Notebook on a 68-residue minibinder for a bacterial receiver protein

Target, a response regulator receiver protein from Katanobacteria (possibly one domain of a longer protein): MTKKCILIIEDEPDILMLYKEFLAGAGFDVTTATNGEEGLTKIQEKKYDLILMDVMMPKVDGLGVLQTLKDAGKKIPTIVMLSNLSHDEAVKEALALGAKDYVIKSEVNPDQLLEKIKKYLD

Starting binder, a minibinder of 68 residues: MKSLEEKVKELVEKYKAEGDIVRALSFAMALFAIRDGVELTLEKVERQVEYDVEMYEVVLEEIRRENQ

Predicted complex (target, then binder):
């Protein structure tokens, strides 16, 4: 039993499926959610080794997910933001709410993303 | 007239349809850089994608070895 479980929360379906298939091909067990509300439901149902989450999503956005988890008083899972949004305030708020890291989508290539994920799972 | 963005979007769809997920994702991630204002040409994007595909195999092999 060595497969790590990753949840990806992303509202753009085409990129979400590419991330899923990419990480599944790398040997991870991947679950997807298309918005923060669905993501919160799945976080409550199962423990994930890593959660990759966009900030900008309909219904409940990524900061809303982090706030909800913090307000619930439970141990915050390992959440890394994976987003196009690069404003200092969004980055600072996500980290203050308990995100482990913030990855800007436009600044990484697939091999770099995989290396980062490998490190987060250590 | 097709912009660089439109050309790259077409390549994402092409490689998705062919089942080449790593190449499709590499073009999709280049799309994020294009939208963020990085100056690129199609030739440069294609060259970067080929490099990404090669490096992905290296990283993947390391992960598989460490998980054994």
């Amino acid at each position: 039993m060595t497969k790590k479980c990753i949840l990806i929360i992303e509202d753009e379906p085409d990129i979400l499926m590419l991330y899923k298939e990419f990480l599944a091909g790398a040997g991870f067990d991947v679950t997807t959610a298309t918005n923060g509300e669905e993501g919160l439901t799945k976080i409550q149902e199962k423990k994930y080794d890593l959660i990759l989450m966009d900030v900008m999503m309909p219904k409940v956005d990524g900061l809303g997910v982090l706030q909800t988890l913090k307000d619930a008083g439970k141990k915050i899972p390992t959440i890394v933001m994976l987003s196009n949004l690069s404003h200092d305030e969004a980055v600072k708020e996500a980290l203050a709410l308990g995100a482990k890291d913030y990855v800007i989508k436009s600044e990484v290539n697939p091999d770099q993303l995989l290396e980062k994920i490998k490190k987060y799972l250590d | 007239m097709k912009s660089l963005e439109e050309k790259v979007k077409e390549l994402v769809e092409k490689y998705k349809a062919e089942g080449d997920i790593v190449r499709a994702l590499s073009f999709a991630m280049a799309l994020f850089a294009i939208r963020d204002g990085v100056e690129l040409t199609l030739e440069k994007v294609e060259r970067q994608v080929e490099y990404d595909v090669e490096m992905y195999e290296v990283v993947l092999e390391e992960i598989r070895r460490e998980n054994q």

Receiver proteins of this family typically pass on signals in bacteria through phosphorylation of a conserved aspartate. Every structure and every binding effect described here is a computational prediction, not a laboratory measurement.

The site on the target has two helical stretches with loops beside them. One stretch runs from D14 to A26 and offers the greasy residues I15, L18, Y19 and F22 among the acids D14 and E21. The other runs from P110 to K118 and includes D111, L114 and E115. The loop residues are N84, K105, S106, V108 and N109.

The binder meets this site with three helices. On helix 1, K16 forms a salt bridge with the target's D14. On helix 2, I21, L25, M29 and F32 supply nonpolar contacts, while D36 hydrogen-bonds to S106. On helix 3, D52 lies by N109 and P110, Y56 reaches F22 and L114, and E66 pairs with K118. Each round below changes the best design so far, called the parent.

The first edit is F32K, on helix 2. Predicted binding is weaker, and the parent stays. In the parent, F32 packs against the target's I15, N84, K105 and S106. The model cannot settle on a reliable placement for the K32 variant, so its contacts can't be read. A likely reason is that a charged lysine replaces an aromatic ring in a partly greasy pocket that already holds the positive K105.

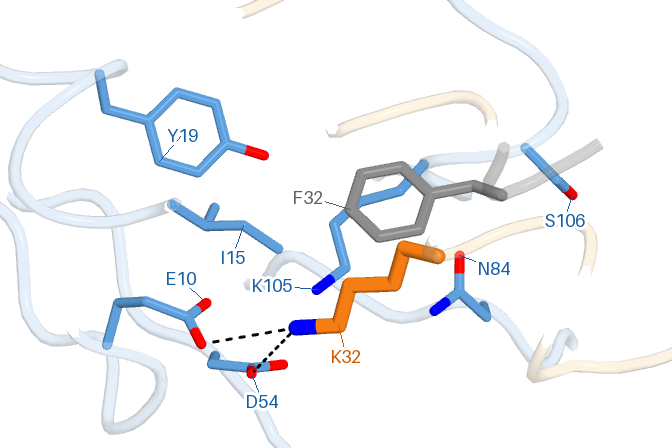
Close-up of F32K, with the old side chain in gray, the new one in orange and target residues E10, I15, Y19, D54, N84, K105 and S106 in blue. The close-ups each come from a single predicted structure, whose polar contacts are dashed; the text counts only contacts that most of the models share.

The next edit is M29V, one helical turn before F32. Predicted binding is far stronger, and M29V joins the parent. M29 touches V108, N109, P110 and L113 on the target; V29 touches S106, V108 and N109. Nearby, V22 gains F22, L25 gains L18 and Y56 gains D111, while I21 and A24 lose L18 and D52 loses P110. Perhaps the smaller nonpolar side chain lets the helices settle better, though the contacts alone don't prove it.

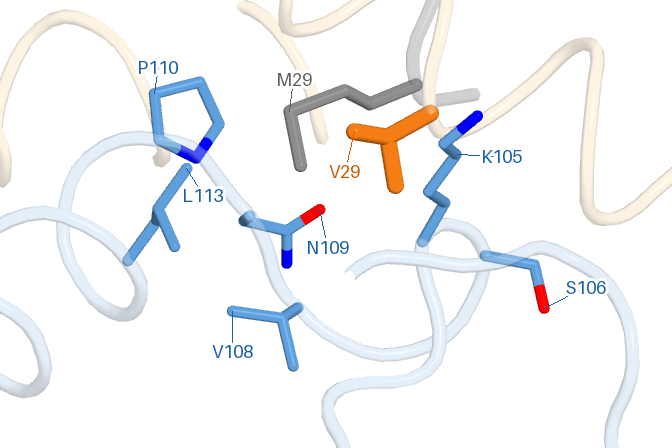
Close-up of M29V with target residues K105, S106, V108, N109, P110 and L113.

I21V trims one carbon from a side chain near the start of helix 2. Computed binding goes down, so the parent keeps I21. Both isoleucine and valine lie against the target's E21 and F22, but V29 loses its contact with V108 in the variant. The smaller side chain probably fills the space beside F22 less fully.

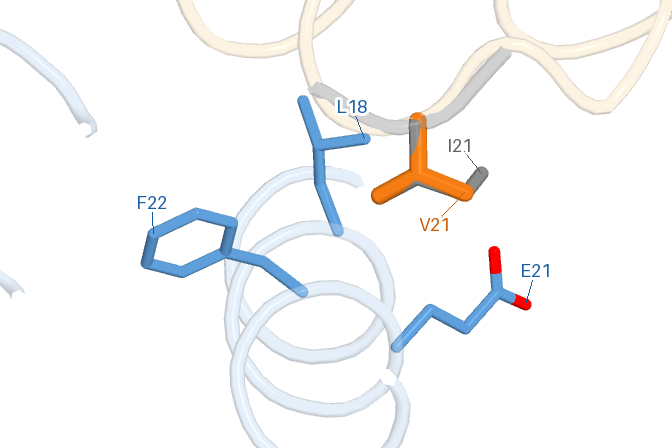
Close-up of I21V with target residues L18, E21 and F22.

V29N puts a polar side chain at position 29. It is expected to reduce affinity greatly, and V29 remains. The parent's valine packs against S106, V108 and N109; the asparagine side chain instead hydrogen-bonds to the backbone of V108. V22, D52 and Y56 all pick up contact with P110, yet the result is still much poorer. One hydrogen bond seems not to repay the lost nonpolar packing.

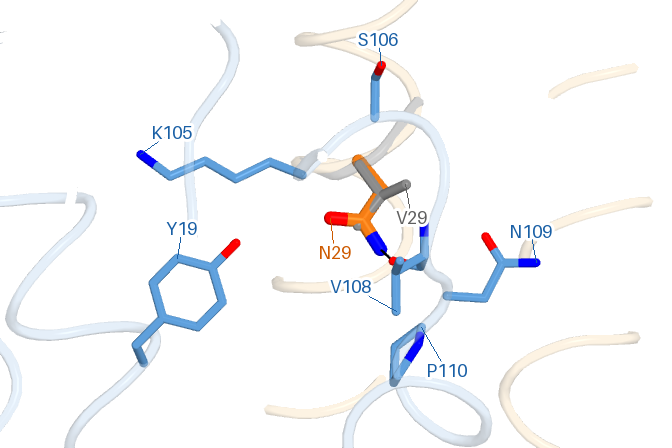
Close-up of V29N with target residues Y19, K105, S106, V108, N109 and P110.

F32T returns to the phenylalanine position with a small, polar side chain. Predicted binding is far weaker, and the edit is dropped. F32 covers I15, N84, K105 and S106 in the parent, whereas the threonine variant has no placement the model trusts. Threonine is probably too small and too polar to replace the ring.

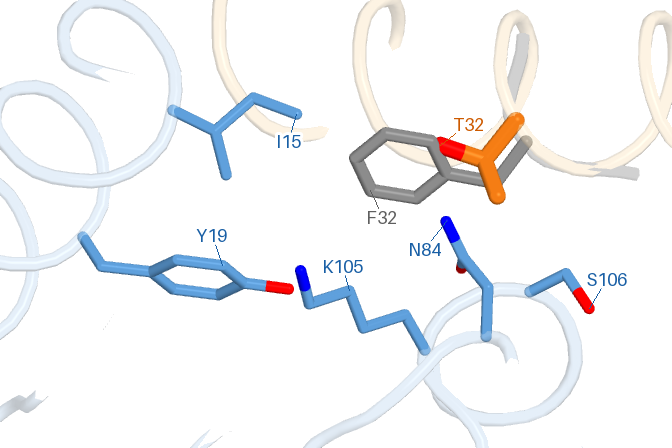
Close-up of F32T with target residues I15, Y19, N84, K105 and S106.

L25F swaps leucine for a larger, aromatic side chain in the middle of the helix 2 contact. Computed binding goes down, and the parent is unchanged. F25 keeps all of leucine's contacts, with L18, Y19, F22 and P110, and adds L113; V22, D52 and Y56 also gain P110. More contacts, then, but a poorer prediction. The extra bulk may be a strain here, which a list of contacts would not show.

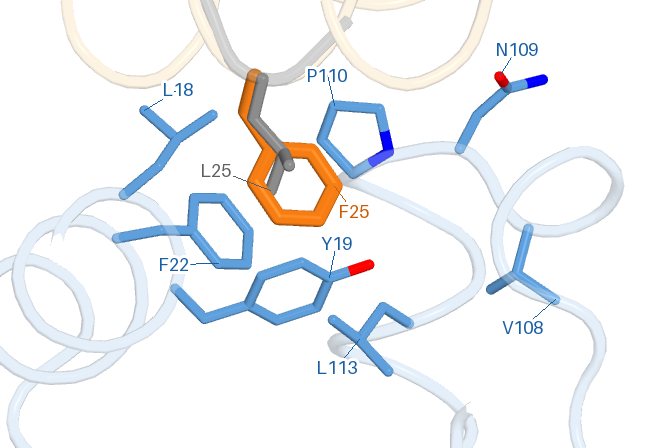
Close-up of L25F with target residues L18, Y19, F22, V108, N109, P110 and L113.

L25Q tries a polar side chain at the same place. Predicted binding is far weaker, and L25 stays. The binder now sits differently on the target: residue 25 leaves L18, Y19, F22 and P110 and lies against N84 and S106, with its own backbone hydrogen-bonding to N84. Polar glutamine is likely a poor match for the greasy surface that leucine covers.

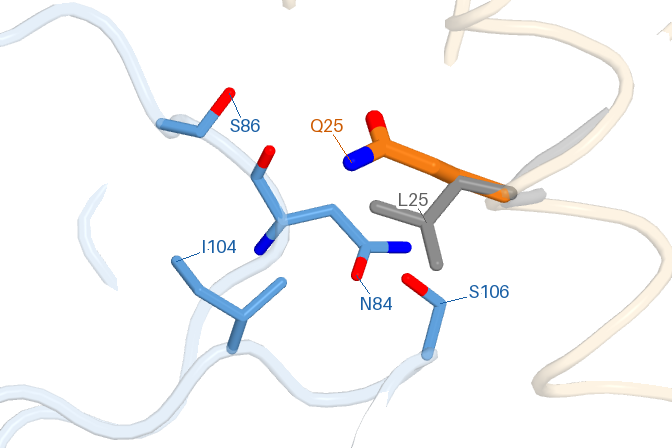
Close-up of L25Q, the old binder laid onto the new pose, with target residues N84, S86, I104 and S106.

D36Y replaces an acid with a large aromatic residue near the end of helix 2. The edit is expected to reduce affinity, and the parent holds. D36 hydrogen-bonds to the target's S106. Y36 gives that up, packing against N84 and hydrogen-bonding through its side chain to the backbone of N84. The new contacts apparently do not make up for the lost bond to S106.

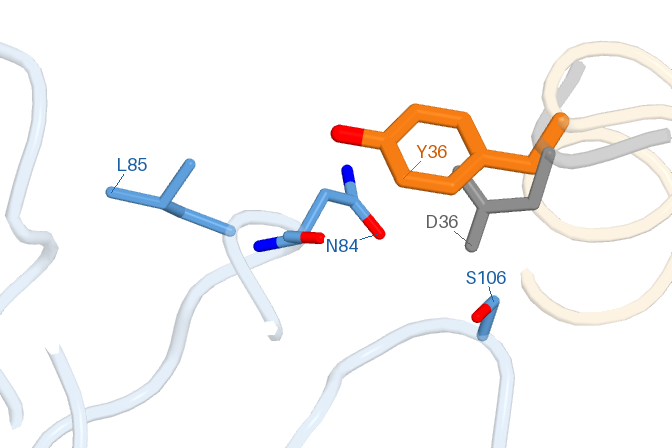
Close-up of D36Y with target residues N84, L85 and S106.

K16R, on helix 1, trades one positive side chain for another. Predicted binding is stronger, and R16 enters the parent. K16 has a salt bridge with D14 and packs on L18. R16 keeps both and adds a second salt bridge, with E21, while V22 gains P110. Arginine's larger charged group probably serves two acids better than lysine's.

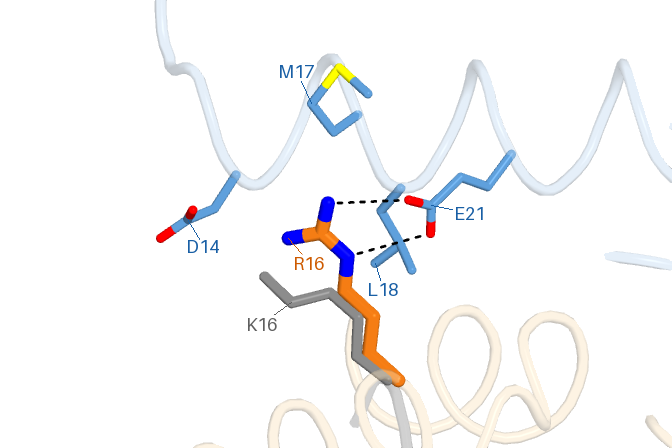
Close-up of K16R with target residues D14, M17, L18 and E21.

D52E lengthens an acid on helix 3 by one carbon. Computed binding goes down sharply, and D52 is retained. The local contacts look alike: both acids hydrogen-bond to N109, pack on it and sit close to the like-charged D111. Elsewhere F32 loses N84, and E62 is no longer close to the like-charged E115. The extra length may fit badly, but these contacts don't account for so large a drop.

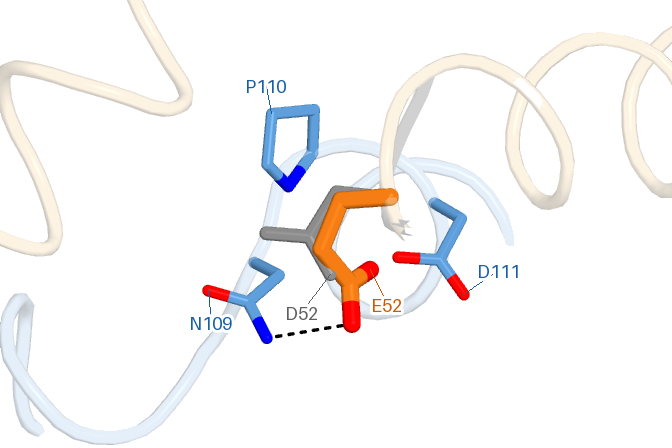
Close-up of D52E with target residues N109, P110 and D111.

F32V keeps position 32 nonpolar but removes the ring. Predicted binding is much weaker, and the parent keeps F32. Of the phenylalanine's four partners, I15, N84, K105 and S106, valine holds only N84. V29 also loses V108 and N109, and Y56 loses D111. Valine is probably just too small to fill this pocket.

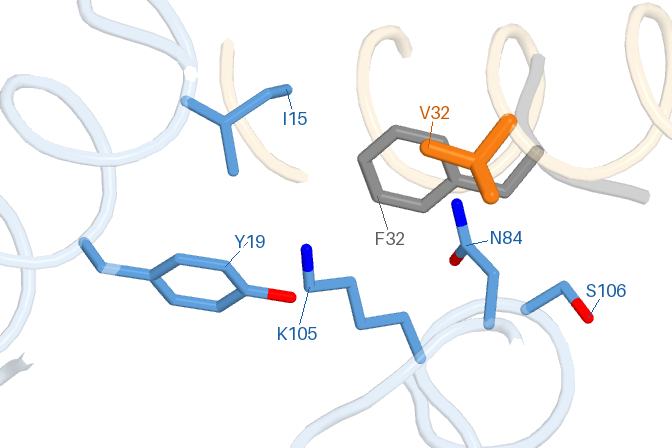
Close-up of F32V with target residues I15, Y19, N84, K105 and S106.

L25I exchanges leucine for an isomer of the same size and greasiness. It is expected to reduce affinity strongly, and L25 stays in place. Both side chains contact L18, Y19, F22 and P110, so the listed contacts offer no explanation. The difference that remains is shape, as isoleucine branches closer to the backbone, and this spot may be sensitive to it.

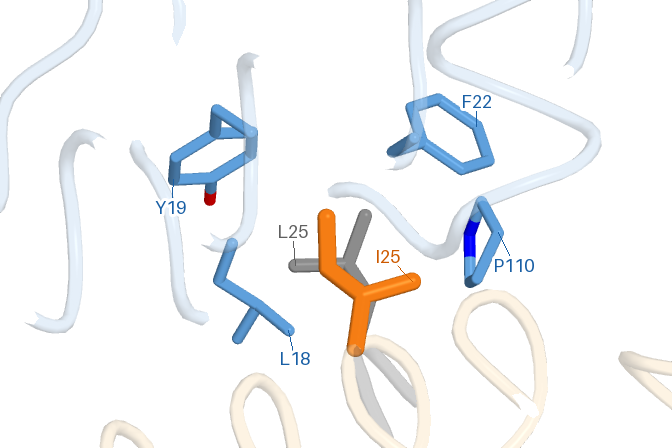
Close-up of L25I with target residues L18, Y19, F22 and P110.

Q48K adds a positive charge at the near end of helix 3. Computed binding goes up, and K48 is carried forward. Q48 makes only glancing contact with N109, whereas K48 hydrogen-bonds to it. On helix 1, R16 now also packs on E21. The new hydrogen bond is the plainest candidate for the gain.

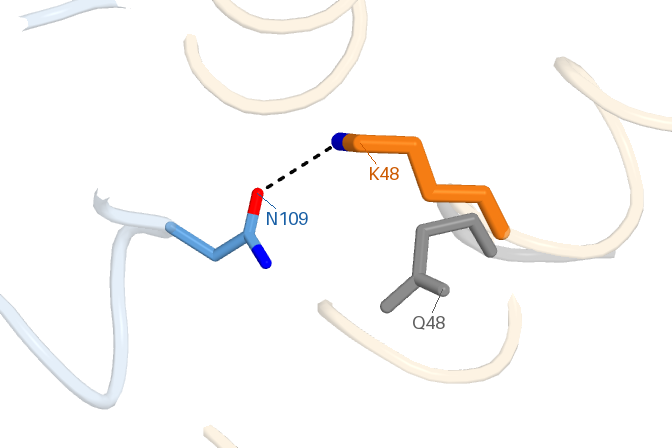
Close-up of Q48K with target residue N109.

F32K comes up again, now on a parent that carries V29, R16 and K48. Predicted binding is far weaker, and F32 is kept. The parent's ring still packs on I15, N84, K105 and S106, and the lysine variant again lacks a dependable placement. The earlier inference still fits: a positive charge near K105 is a poor stand-in for an aromatic ring.

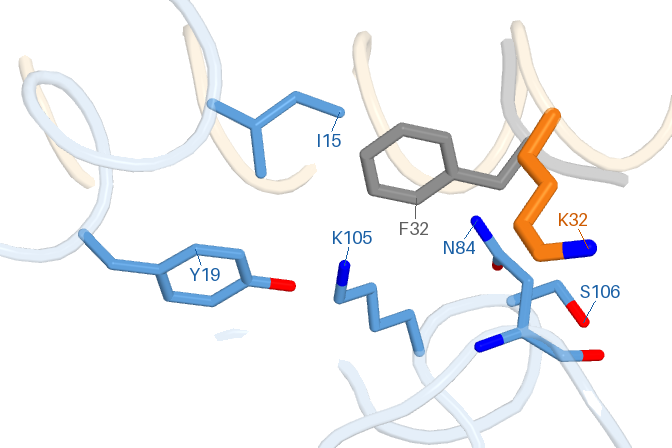
Close-up of F32K, the variant laid onto the earlier design's pose, with target residues I15, Y19, N84, K105 and S106.

I21L swaps one nonpolar side chain for another of equal size. Predicted binding is essentially unchanged, so the parent stays as it is. Leucine and isoleucine alike pack on E21 and F22. With size and greasiness both preserved, it is reasonable that little moves.

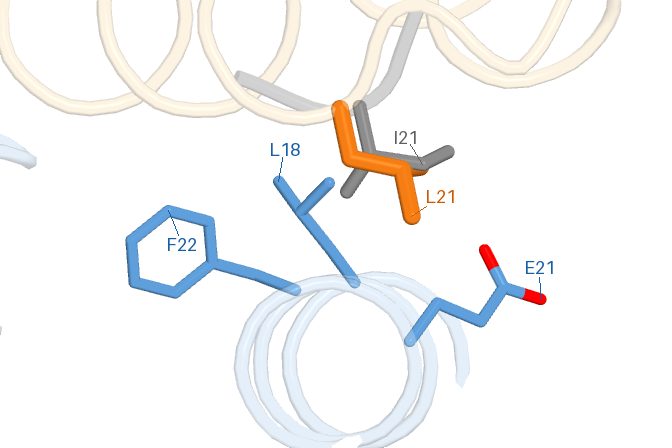
Close-up of I21L with target residues L18, E21 and F22.

D52N removes the negative charge at position 52 while nearly keeping its size. Computed binding goes down, and the aspartate remains. D52 packs on N109 and P110 near the like-charged D111. N52 escapes that clash of charges and hydrogen-bonds to N109, but K48 loses its own bond to N109, R16 loses its packing on E21 and V59 loses D111. Those losses may outweigh the relief.

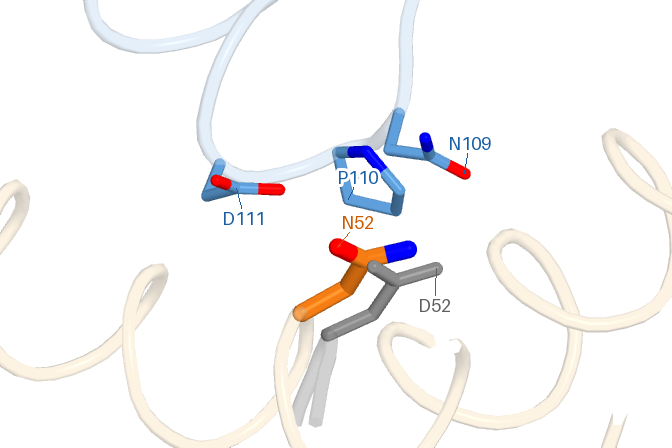
Close-up of D52N with target residues N109, P110 and D111.

K48R keeps the positive charge but changes the group that carries it. Predicted binding is weaker, and K48 holds its place. The lysine's hydrogen bond to N109 shrinks to a light touch with arginine. D52 gains a hydrogen bond to N109, while R16 loses its packing on E21 and V59 loses D111. Charge alone is evidently not enough here; the lost bond is a likely part of the cost.

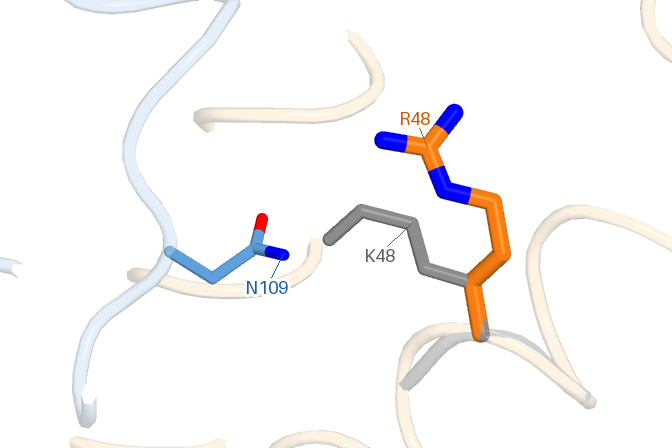
Close-up of K48R with target residue N109.

E66D shortens an acid near the end of helix 3. Predicted binding is about the same, and the parent is not replaced. E66 has a salt bridge with K118; D66, one carbon shorter, has no steady contact with the target. That salt bridge therefore seems to add little to the prediction.

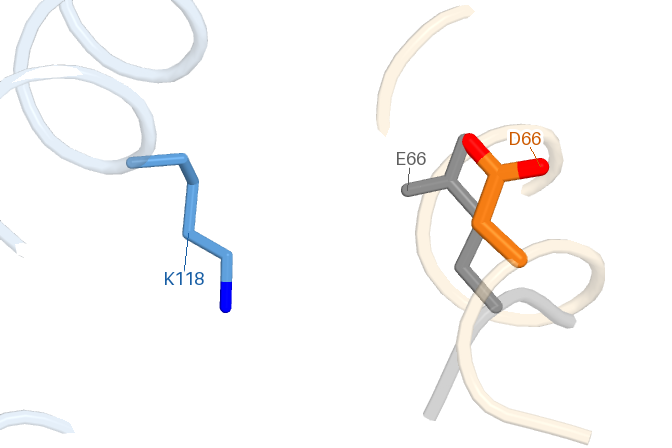
Close-up of E66D with target residue K118.

The best design overall is therefore the parent carrying M29V, K16R and Q48K, and its predicted binding is far stronger than the starting binder's: MKSLEEKVKELVEKYRAEGDIVRALSFAVALFAIRDGVELTLEKVERKVEYDVEMYEVVLEEIRRENQ

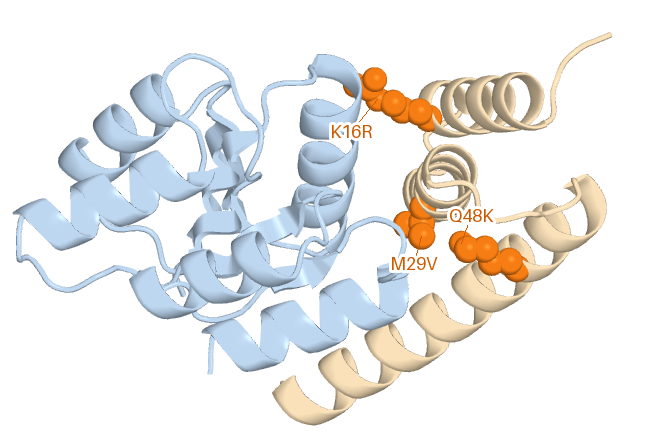
The whole final complex, with the target in pale blue, the binder in pale orange and the side chains that differ from the start shown as orange spheres.

The predictions favor a binder that covers this target's greasy surface with closely matched nonpolar side chains and meets its acids with positive charge. Position 32 wants an aromatic ring against I15, N84, K105 and S106; lysine, threonine and valine all fall short. Position 25 wants leucine against L18, Y19, F22 and P110, and neither a bigger, a polar nor a differently branched side chain serves as well. Position 29 favors valine by the S106 to N109 loop, over both methionine and polar asparagine. Position 21 accepts isoleucine or leucine beside F22, but valine looks too small.

Among the polar positions, 16 favors arginine, which can pair with both D14 and E21. Position 48 favors lysine bonded to N109, over glutamine or arginine. Position 36 favors aspartate bonded to S106 over tyrosine. Position 52 favors aspartate despite the nearby D111, for reasons the contacts only partly show. Position 66 tolerates either acid. What to avoid is polar or undersized replacements in the greasy center, and the assumption that more contacts, or the same contacts, mean equal binding: L25F and L25I both argue against it.